User: The target is the DNA repair protein RadC from Clostridia, possibly just one domain of it.

Target sequence: MKKRVMCVHTELVREGSVLYEGKDGNTGITTTEEAAGFAASFFGKQDKELLYVCAVNGELEPVLMELVAKGSKNVCYAEPADIFKSAILANAYGIFCFHNHPGGRAKASKEDIDLTARLEACGVMLGIPLLDHIIISSQGEVYSIKEQDEEKLNETMSRMFDKKKQ

Starting minibinder: LRGGEISSFALIPKLRVAMARADVAGDPRALRELDRLRRQARALLRRGRNATVLVEEFNAVLERAFGSFVHDPAELLFIPPEEYRRRRQ

Computed backbone of the complex, before any changes:
């Protein structure tokens, strides 16, 4: 009995591009403020949550921006595989995740924090770290989960590693 | 692919995973050392600076806390010298 095995390769399909001008001609993203500044133009007036992934190269320059999830309730149910897929294909150094809260403040929910911890662990294992998860409000408010929810992230990460022993 | 530098953005997630391992292992010394390094990396991040200066100490804490296990997931936390040291001319 013989089976046909497909021979394939994988590649990203480019749907368009944007011009990115860095600070003082430097296109690397080195601060939370720079990351939020890059992402801000991708969030217009929206009545839905959008989740974007930005992959960066070894110079921390954005090389892609992908809309991964669009929902009327909560994009925090996006799977790690969907979040990392384009970055893997791009051989990225790391990723940023961005989402908005259309009718609320930029403050992170418990679900946002849980997703962030899970993506941090996945990113370390893949060698493509999650550099930050940033929430942008419709009013331009910026919330870095990595910086503002450190203790909750630490606790959540520990629970993920200790689940079998509880 | 610029060698010789480690981003503060990238080191902080590794520190958090290492801290979780130290906490589960009941190793409060390693946890304190890793948390101090995380705070230093955060300060560097706020200044827009990389965290390369912290890597040797980070690796030393990993070796002391987790040992040298073949096929141990902690190996994914180590930052090889070629990633943060400049080559000699």
């Amino acid at each position: 009995m013989k089976k046909r095995v497909m021979c394939v390769h994988t590649e990203l399909v480019r749907e368009g591009s944007v011009l990115y001008e860095g600070k003082d001609g430097n296109t690397g993203i080195t601060t939370t403020e720079e990351a939020a500044g890059f992402a801000a133009s991708f969030f217009g007036k929206q009545d839905k949550e959008l989740l974007y992934v930005c992959a960066v190269n070894g110079e921390l320059e954005p090389v892609l921006m992908e809309l991964v999830a669009k929902g009327s309730k909560n994009v925090c149910y996006a799977e790690p595989a969907d979040i990392f897929k384009s970055a893997i294909l791009a051989n990225a150094y790391g990723i940023f995740c961005f989402h908005n809260h259309p009718g609320g403040r930029a403050k992170a929910s418990k679900e946002d924090i849980d997703l962030t911890a899970r993506l941090e662990a996945c990113g370390v294992m893949l060698g493509i770290p999650l550099l930050d998860h940033i929430i942008i409000s419709s009013q331009g408010e910026v919330y870095s989960i990595k910086e503002q929810d450190e203790e909750k992230l630490n606790e959540t990460m520990s629970r993920m590693f200790d689940k079998k022993k509880q | 692919l610029r060698g010789g530098e480690i981003s503060s953005f990238a080191l902080i997630p590794k520190l958090r995973v290492a801290m979780a391992r130290a906490d589960v292992a009941g190793d409060p010394r390693a946890l304190r050392e890793l948390d101090r390094l995380r705070r230093q990396a955060r300060a560097l991040l706020r200044r827009g600076r990389n965290a390369t200066v912290l890597v040797e100490e980070f690796n030393a804490v990993l070796e002391r806390a987790f040992g040298s296990f073949v096929h141990d997931p902690a190996e994914l936390l180590f930052i090889p010298p070629e990633e943060y040291r400049r080559r000699r001319q």

Expert: All structures and binding outcomes here come from computed models of the complex, not from measurements.

User: What does D23G do to the binder?

Expert: It is strongly disfavored by the calculation. Asp23, on the binder's first helix, hydrogen-bonds to the target's Ser158, whereas the glycine variant has no reliably predicted binding position. Glycine has no side chain to make that bond and also tends to loosen helices, so either effect could be responsible.

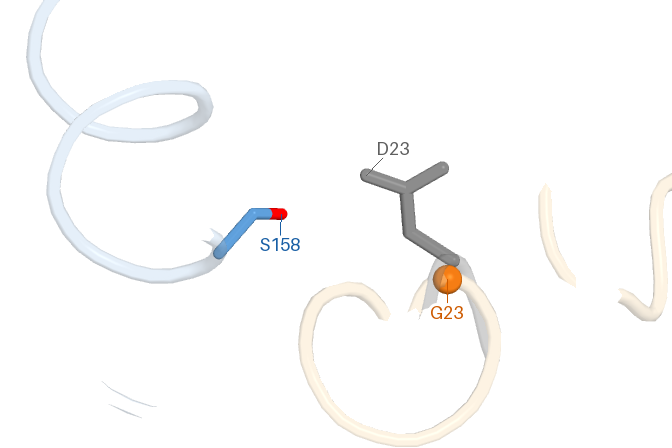
D23G beside the target's Ser158, with the variant overlaid on the earlier pose; the old side chain is gray, the new one orange and target residues blue. Dashes in these pictures mark polar contacts in a single prediction; a bond that most other predictions lack is treated as absent in the text.

User: How about A20K, on the same helix?

Expert: The calculation heavily disfavors it. The binder's Ala20 rests against the target's Met157 and Phe161, and with lysine there the placement of the binder becomes uncertain. A long, charged side chain probably fits poorly where a methyl group meets two hydrophobic residues.

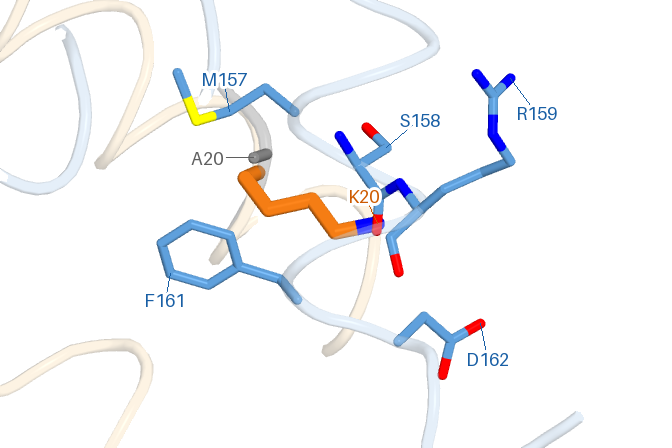
A20K overlaid on the earlier pose, with the target's Met157, Ser158, Phe161 and Asp162.

User: What happens with R16Y?

Expert: This mutation is sharply disfavored. Arg16, also on the binder's first helix, forms a salt bridge with the target's Glu120, hydrogen-bonds to Asn154 and lies against Leu153 and Met157. Tyrosine yields no dependable complex. Its rigid, neutral ring presumably cannot replace a flexible chain ending in a positive charge.

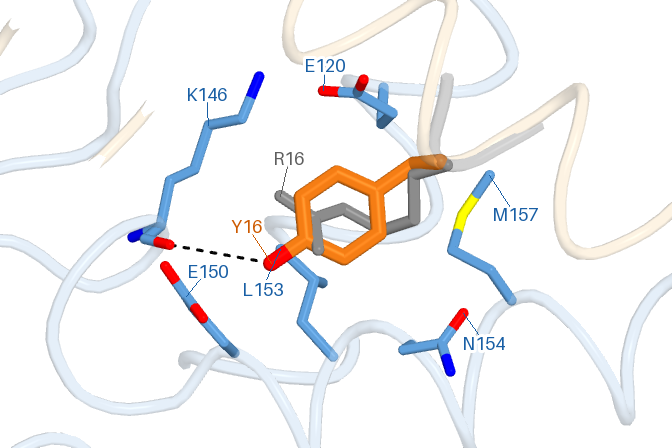
R16Y among the target's Glu120, Leu153, Asn154 and Met157.

User: Back at position 23, how does D23N compare?

Expert: The calculation rates it about level with the starting design, which remains the best design so far. The binder's Asn23 makes the same hydrogen bond to the target's Ser158 as aspartate does. Taken with the glycine result, this suggests that a short polar side chain matters here, while the negative charge is dispensable.

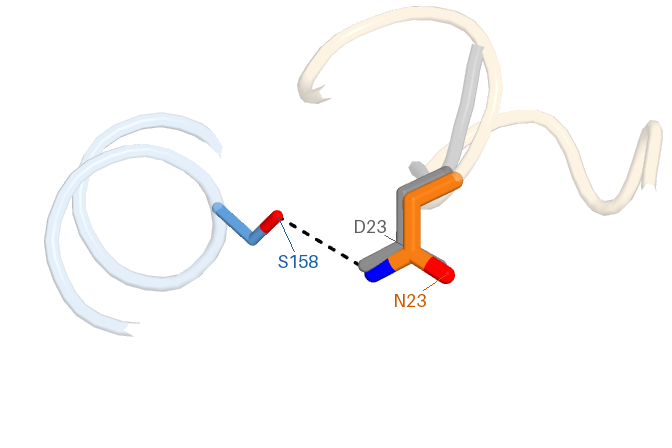
D23N next to the target's Ser158.

User: What about P13E?

Expert: It comes out strongly disfavored. Pro13, in the binder's first helix, sits against the target's Glu120, and the glutamate variant cannot be placed with confidence. A likely cause is that it pushes a longer, negatively charged side chain toward an acidic residue.

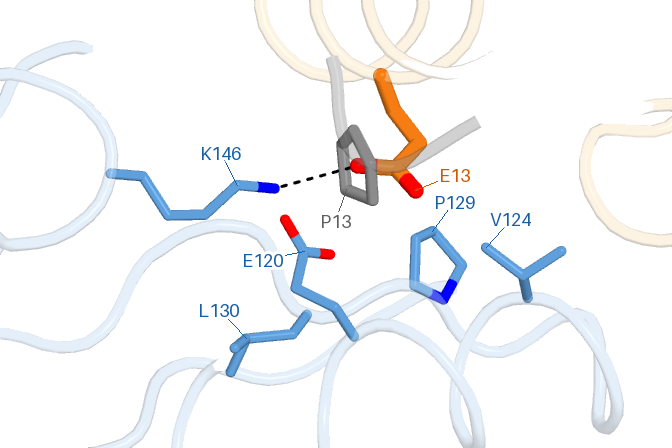
P13E near the target's Glu120, Leu130 and Lys146.

User: And R16V?

Expert: The calculation disfavors it by a wide margin, and no trustworthy arrangement of the two proteins emerges. Valine is short and nonpolar, so it cannot reproduce the bonds from the binder's Arg16 to the target's Glu120 and Asn154. As with tyrosine, the missing charged tip is a plausible explanation.

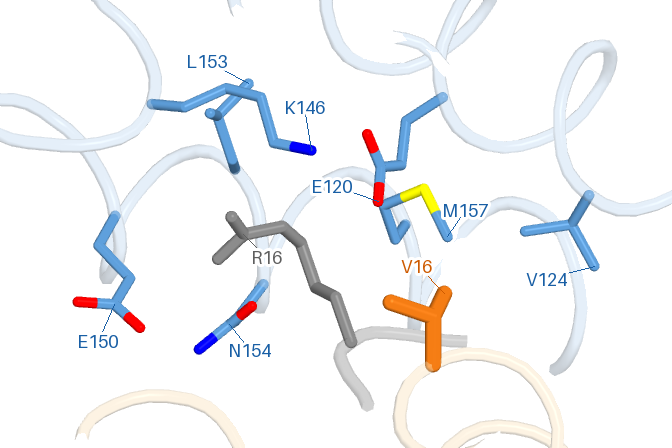
R16V with the target's Glu120, Leu153, Asn154 and Met157.

User: The next step is G48S, in a binder loop. What is the result?

Expert: It is heavily disfavored, leaving the binding position unresolved. The binder's Gly48 only grazes the target's Thr30 and Thr31, so its contacts hardly account for this. The loop may need a backbone shape that glycine adopts more easily than serine.

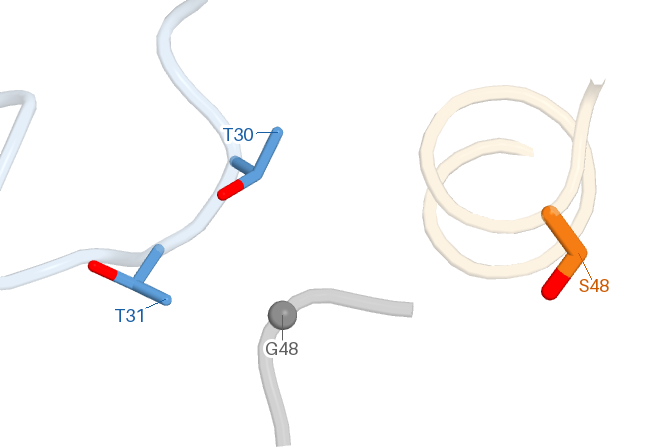
G48S overlaid on the earlier pose, near the target's Thr30 and Thr31.

User: How does F9R fare?

Expert: The calculation strongly disfavors it. Phe9, early in the binder's first helix, nestles among the target's Thr30, Thr31, Phe96 and Leu131. With arginine, no convincing complex is predicted. This largely nonpolar patch seems suited to an aromatic ring, and burying a charge there would be costly.

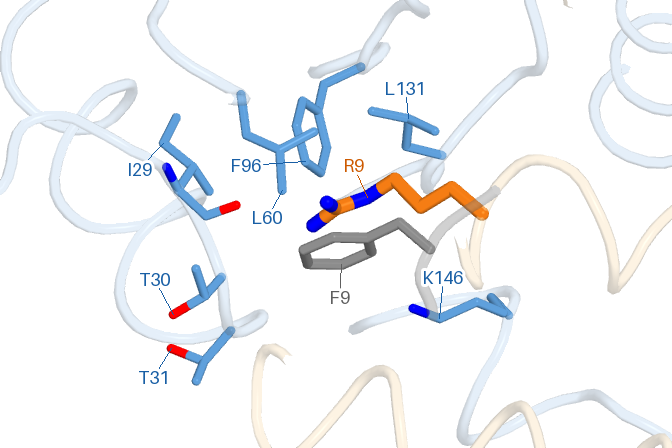
F9R overlaid on the earlier pose, among the target's Thr30, Thr31, Phe96 and Leu131.

User: What about R38E, on the second helix?

Expert: That mutation is disfavored by a large margin. The binder's Arg38 forms a salt bridge with the target's Glu150, while the glutamate variant has no well-defined placement. Reversing the charge probably turns an attraction into a repulsion.

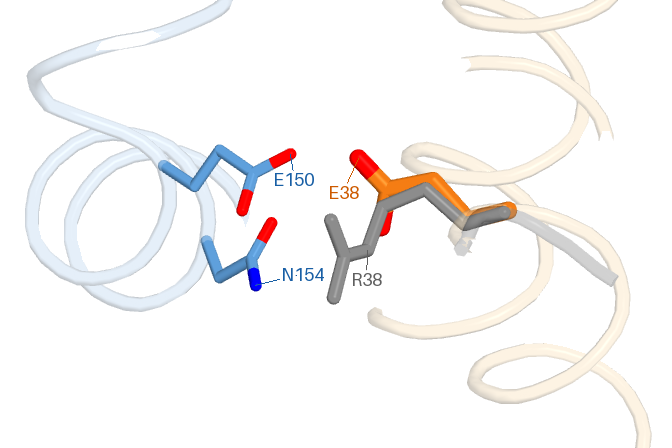
R38E overlaid on the earlier pose, with the target's Glu150 and Asn154.

User: What does R16L give?

Expert: It is strongly disfavored, again without a reliable complex. Leucine could in principle pack against the target's Leu153 and Met157, but it offers nothing to Glu120 or Asn154. Tyrosine, valine and leucine differ in shape yet share this outcome, suggesting that the binder's Arg16 supplies charge and hydrogen bonding that packing cannot replace.

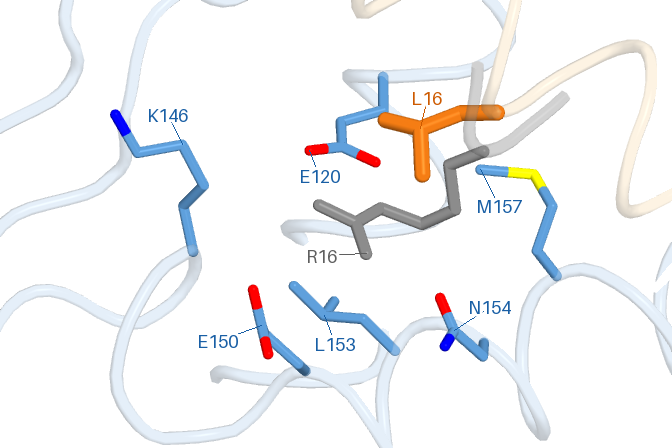
R16L overlaid on the earlier pose, with the target's Glu120, Leu153, Asn154 and Met157.

User: How does P13S turn out?

Expert: The calculation strongly favors it, and it becomes the best design so far. Where proline only leaned on the target's Glu120, the binder's Ser13 keeps that contact and adds hydrogen bonds to Glu120, Lys146 and the backbone of Leu130. A small, neutral hydroxyl can both donate and accept hydrogen bonds, which probably suits this polar spot in a way the larger, charged glutamate does not.

Other contacts shift too. The binder's Ser7 gains a hydrogen bond to the target's Tyr93, and the binder's Ala10 meets Pro129. The binder's Arg42 moves its hydrogen bond from the backbone of the target's Glu147 to that of Lys146, and stops packing against Glu150 while keeping their salt bridge.

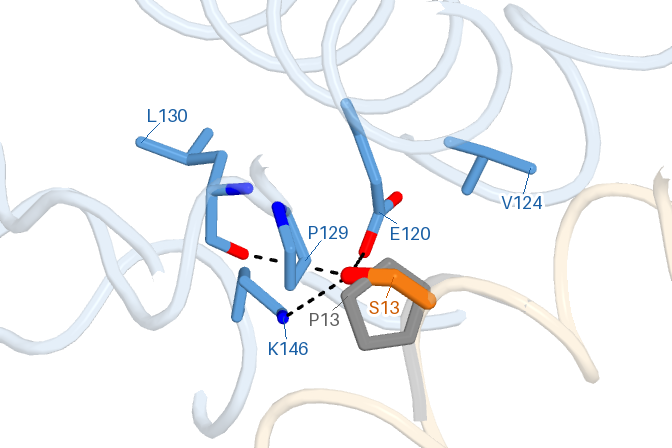
P13S with the target's Glu120, Leu130 and Lys146.

User: With Ser13 in place, what does K14Y do?

Expert: It is favored by the calculation and is carried forward. Lys14, on the binder's first helix, only brushes the target's Val124, whereas tyrosine packs against it. The binder's Ala74 and Leu77 also pick up contacts with the target's Met125 and Val124, respectively, although its Ala10 loses contact with Tyr93 and its Val17 with Val124. The ring probably covers this hydrophobic patch better than lysine can.

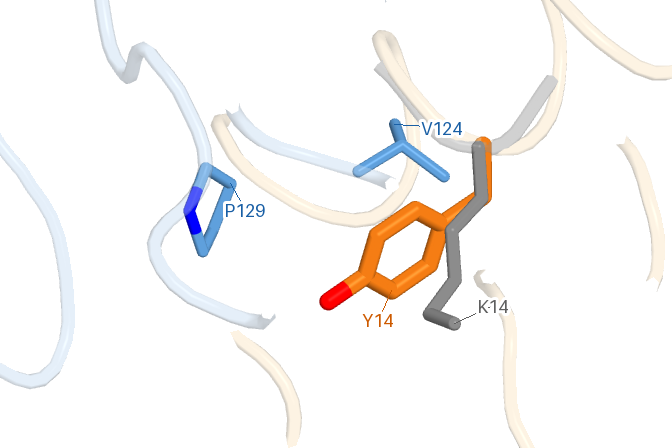
K14Y beside the target's Val124 and Pro129.

User: What if E82M is added to those two mutations?

Expert: The calculation favors it, so the best design so far is now P13S+K14Y+E82M. Position 82 is on the binder's fifth helix, and neither glutamate nor methionine makes a consistent contact with the target. The contacts therefore leave this gain unexplained.

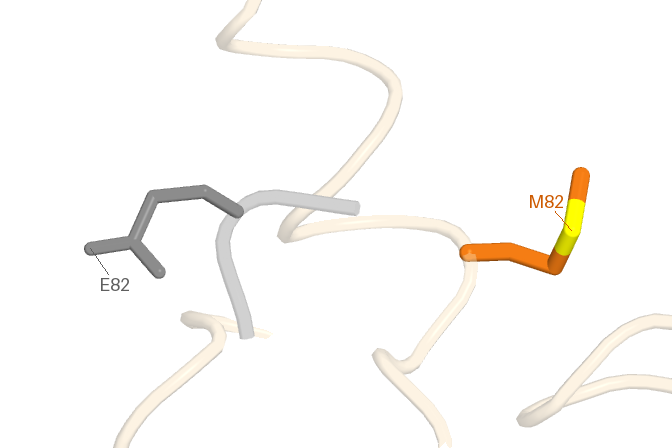
E82M, with the previous binder overlaid on the new pose and no target residue close enough to draw.

User: How does L45F affect that design?

Expert: It is strongly disfavored and is not kept. Leu45, on the binder's second helix, lightly touches the target's Thr30, Thr31 and Thr32. Phenylalanine packs against the target's Glu147 instead, and the neighboring binder residue Arg46 loses its salt bridge to that glutamate. The ring may be displacing a useful charge pair.

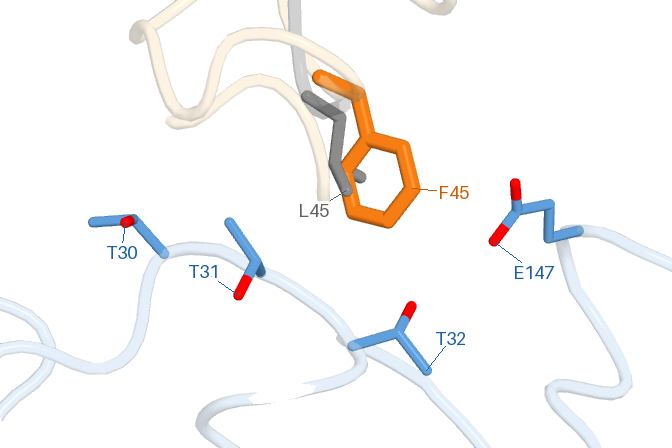
L45F with the target's Thr30, Thr31, Thr32 and Glu147.

User: What about A10I?

Expert: The calculation disfavors it, so alanine stays. Ala10, on the binder's first helix, lies by the target's Tyr93 and Pro129; isoleucine touches both and reaches Leu131 as well. However, the binder's Ser7 loses its packing and hydrogen bonds with Tyr93, and the binder's Arg16 ends up near the target's Lys146, another positive charge. The added bulk seems to disturb more than it contributes.

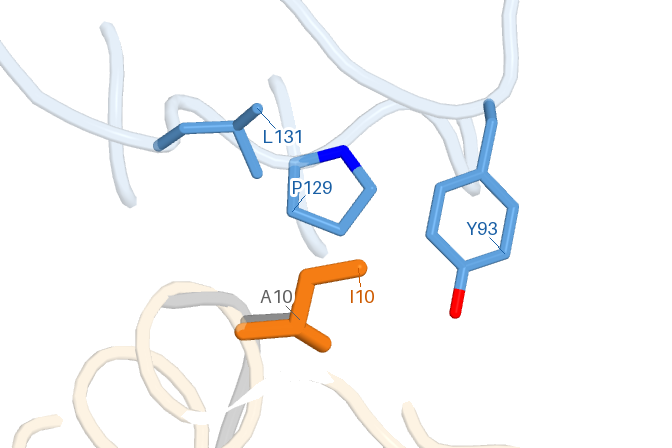
A10I among the target's Tyr93, Pro129 and Leu131.

User: Which design is best overall?

Expert: P13S+K14Y+E82M. The calculation favors it strongly over the starting design, and its interface is predicted with confidence.

Final sequence: LRGGEISSFALISYLRVAMARADVAGDPRALRELDRLRRQARALLRRGRNATVLVEEFNAVLERAFGSFVHDPAELLFIPPMEYRRRRQ

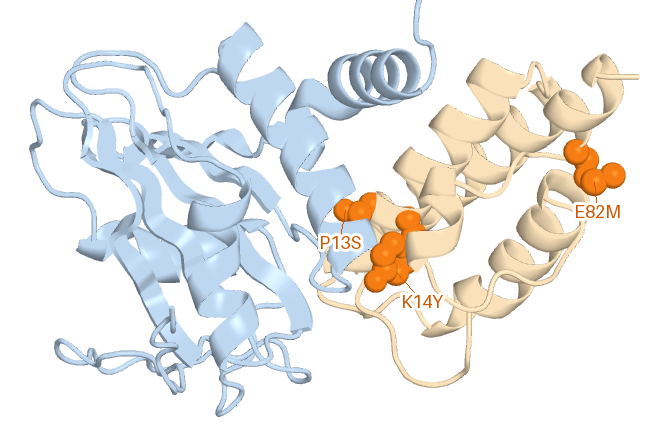
The whole final complex, with the target pale blue, the binder pale orange and the side chains that differ from the start as orange spheres.

User: What does this target want from a binder?

Expert: The predictions favor a first helix that matches alternating hydrophobic and polar patches on the target. On the hydrophobic side, the binder's Phe9 sits against Phe96 and Leu131, its Tyr14 covers Val124, and its small Ala20 fits against Met157 and Phe161. On the polar side, they favor a small hydroxyl at binder position 13 for Glu120, Lys146 and the Leu130 backbone, arginine at 16 for Glu120 and Asn154, and aspartate or asparagine at 23 for Ser158.

Around that helix, the binder's Ser7 bonds to the target's Tyr93, while its Arg38, Arg42 and Arg46 pair with the acidic Glu150 and Glu147. The binder's Ala74, Leu77 and Phe78 gather around the target's Met125, though none of them is varied here. Methionine at binder position 82 is favored for reasons the interface does not reveal.

The predictions argue against putting a positive charge into the hydrophobic contacts at binder positions 9 and 20, or a negative one opposite the target's glutamates at 13 and 38. They also discourage trading Arg16 for an uncharged residue, removing the side chain at 23, replacing Gly48 with serine, and adding bulk at 10 or 45, where a new contact comes with the loss of a neighbor's polar bonds.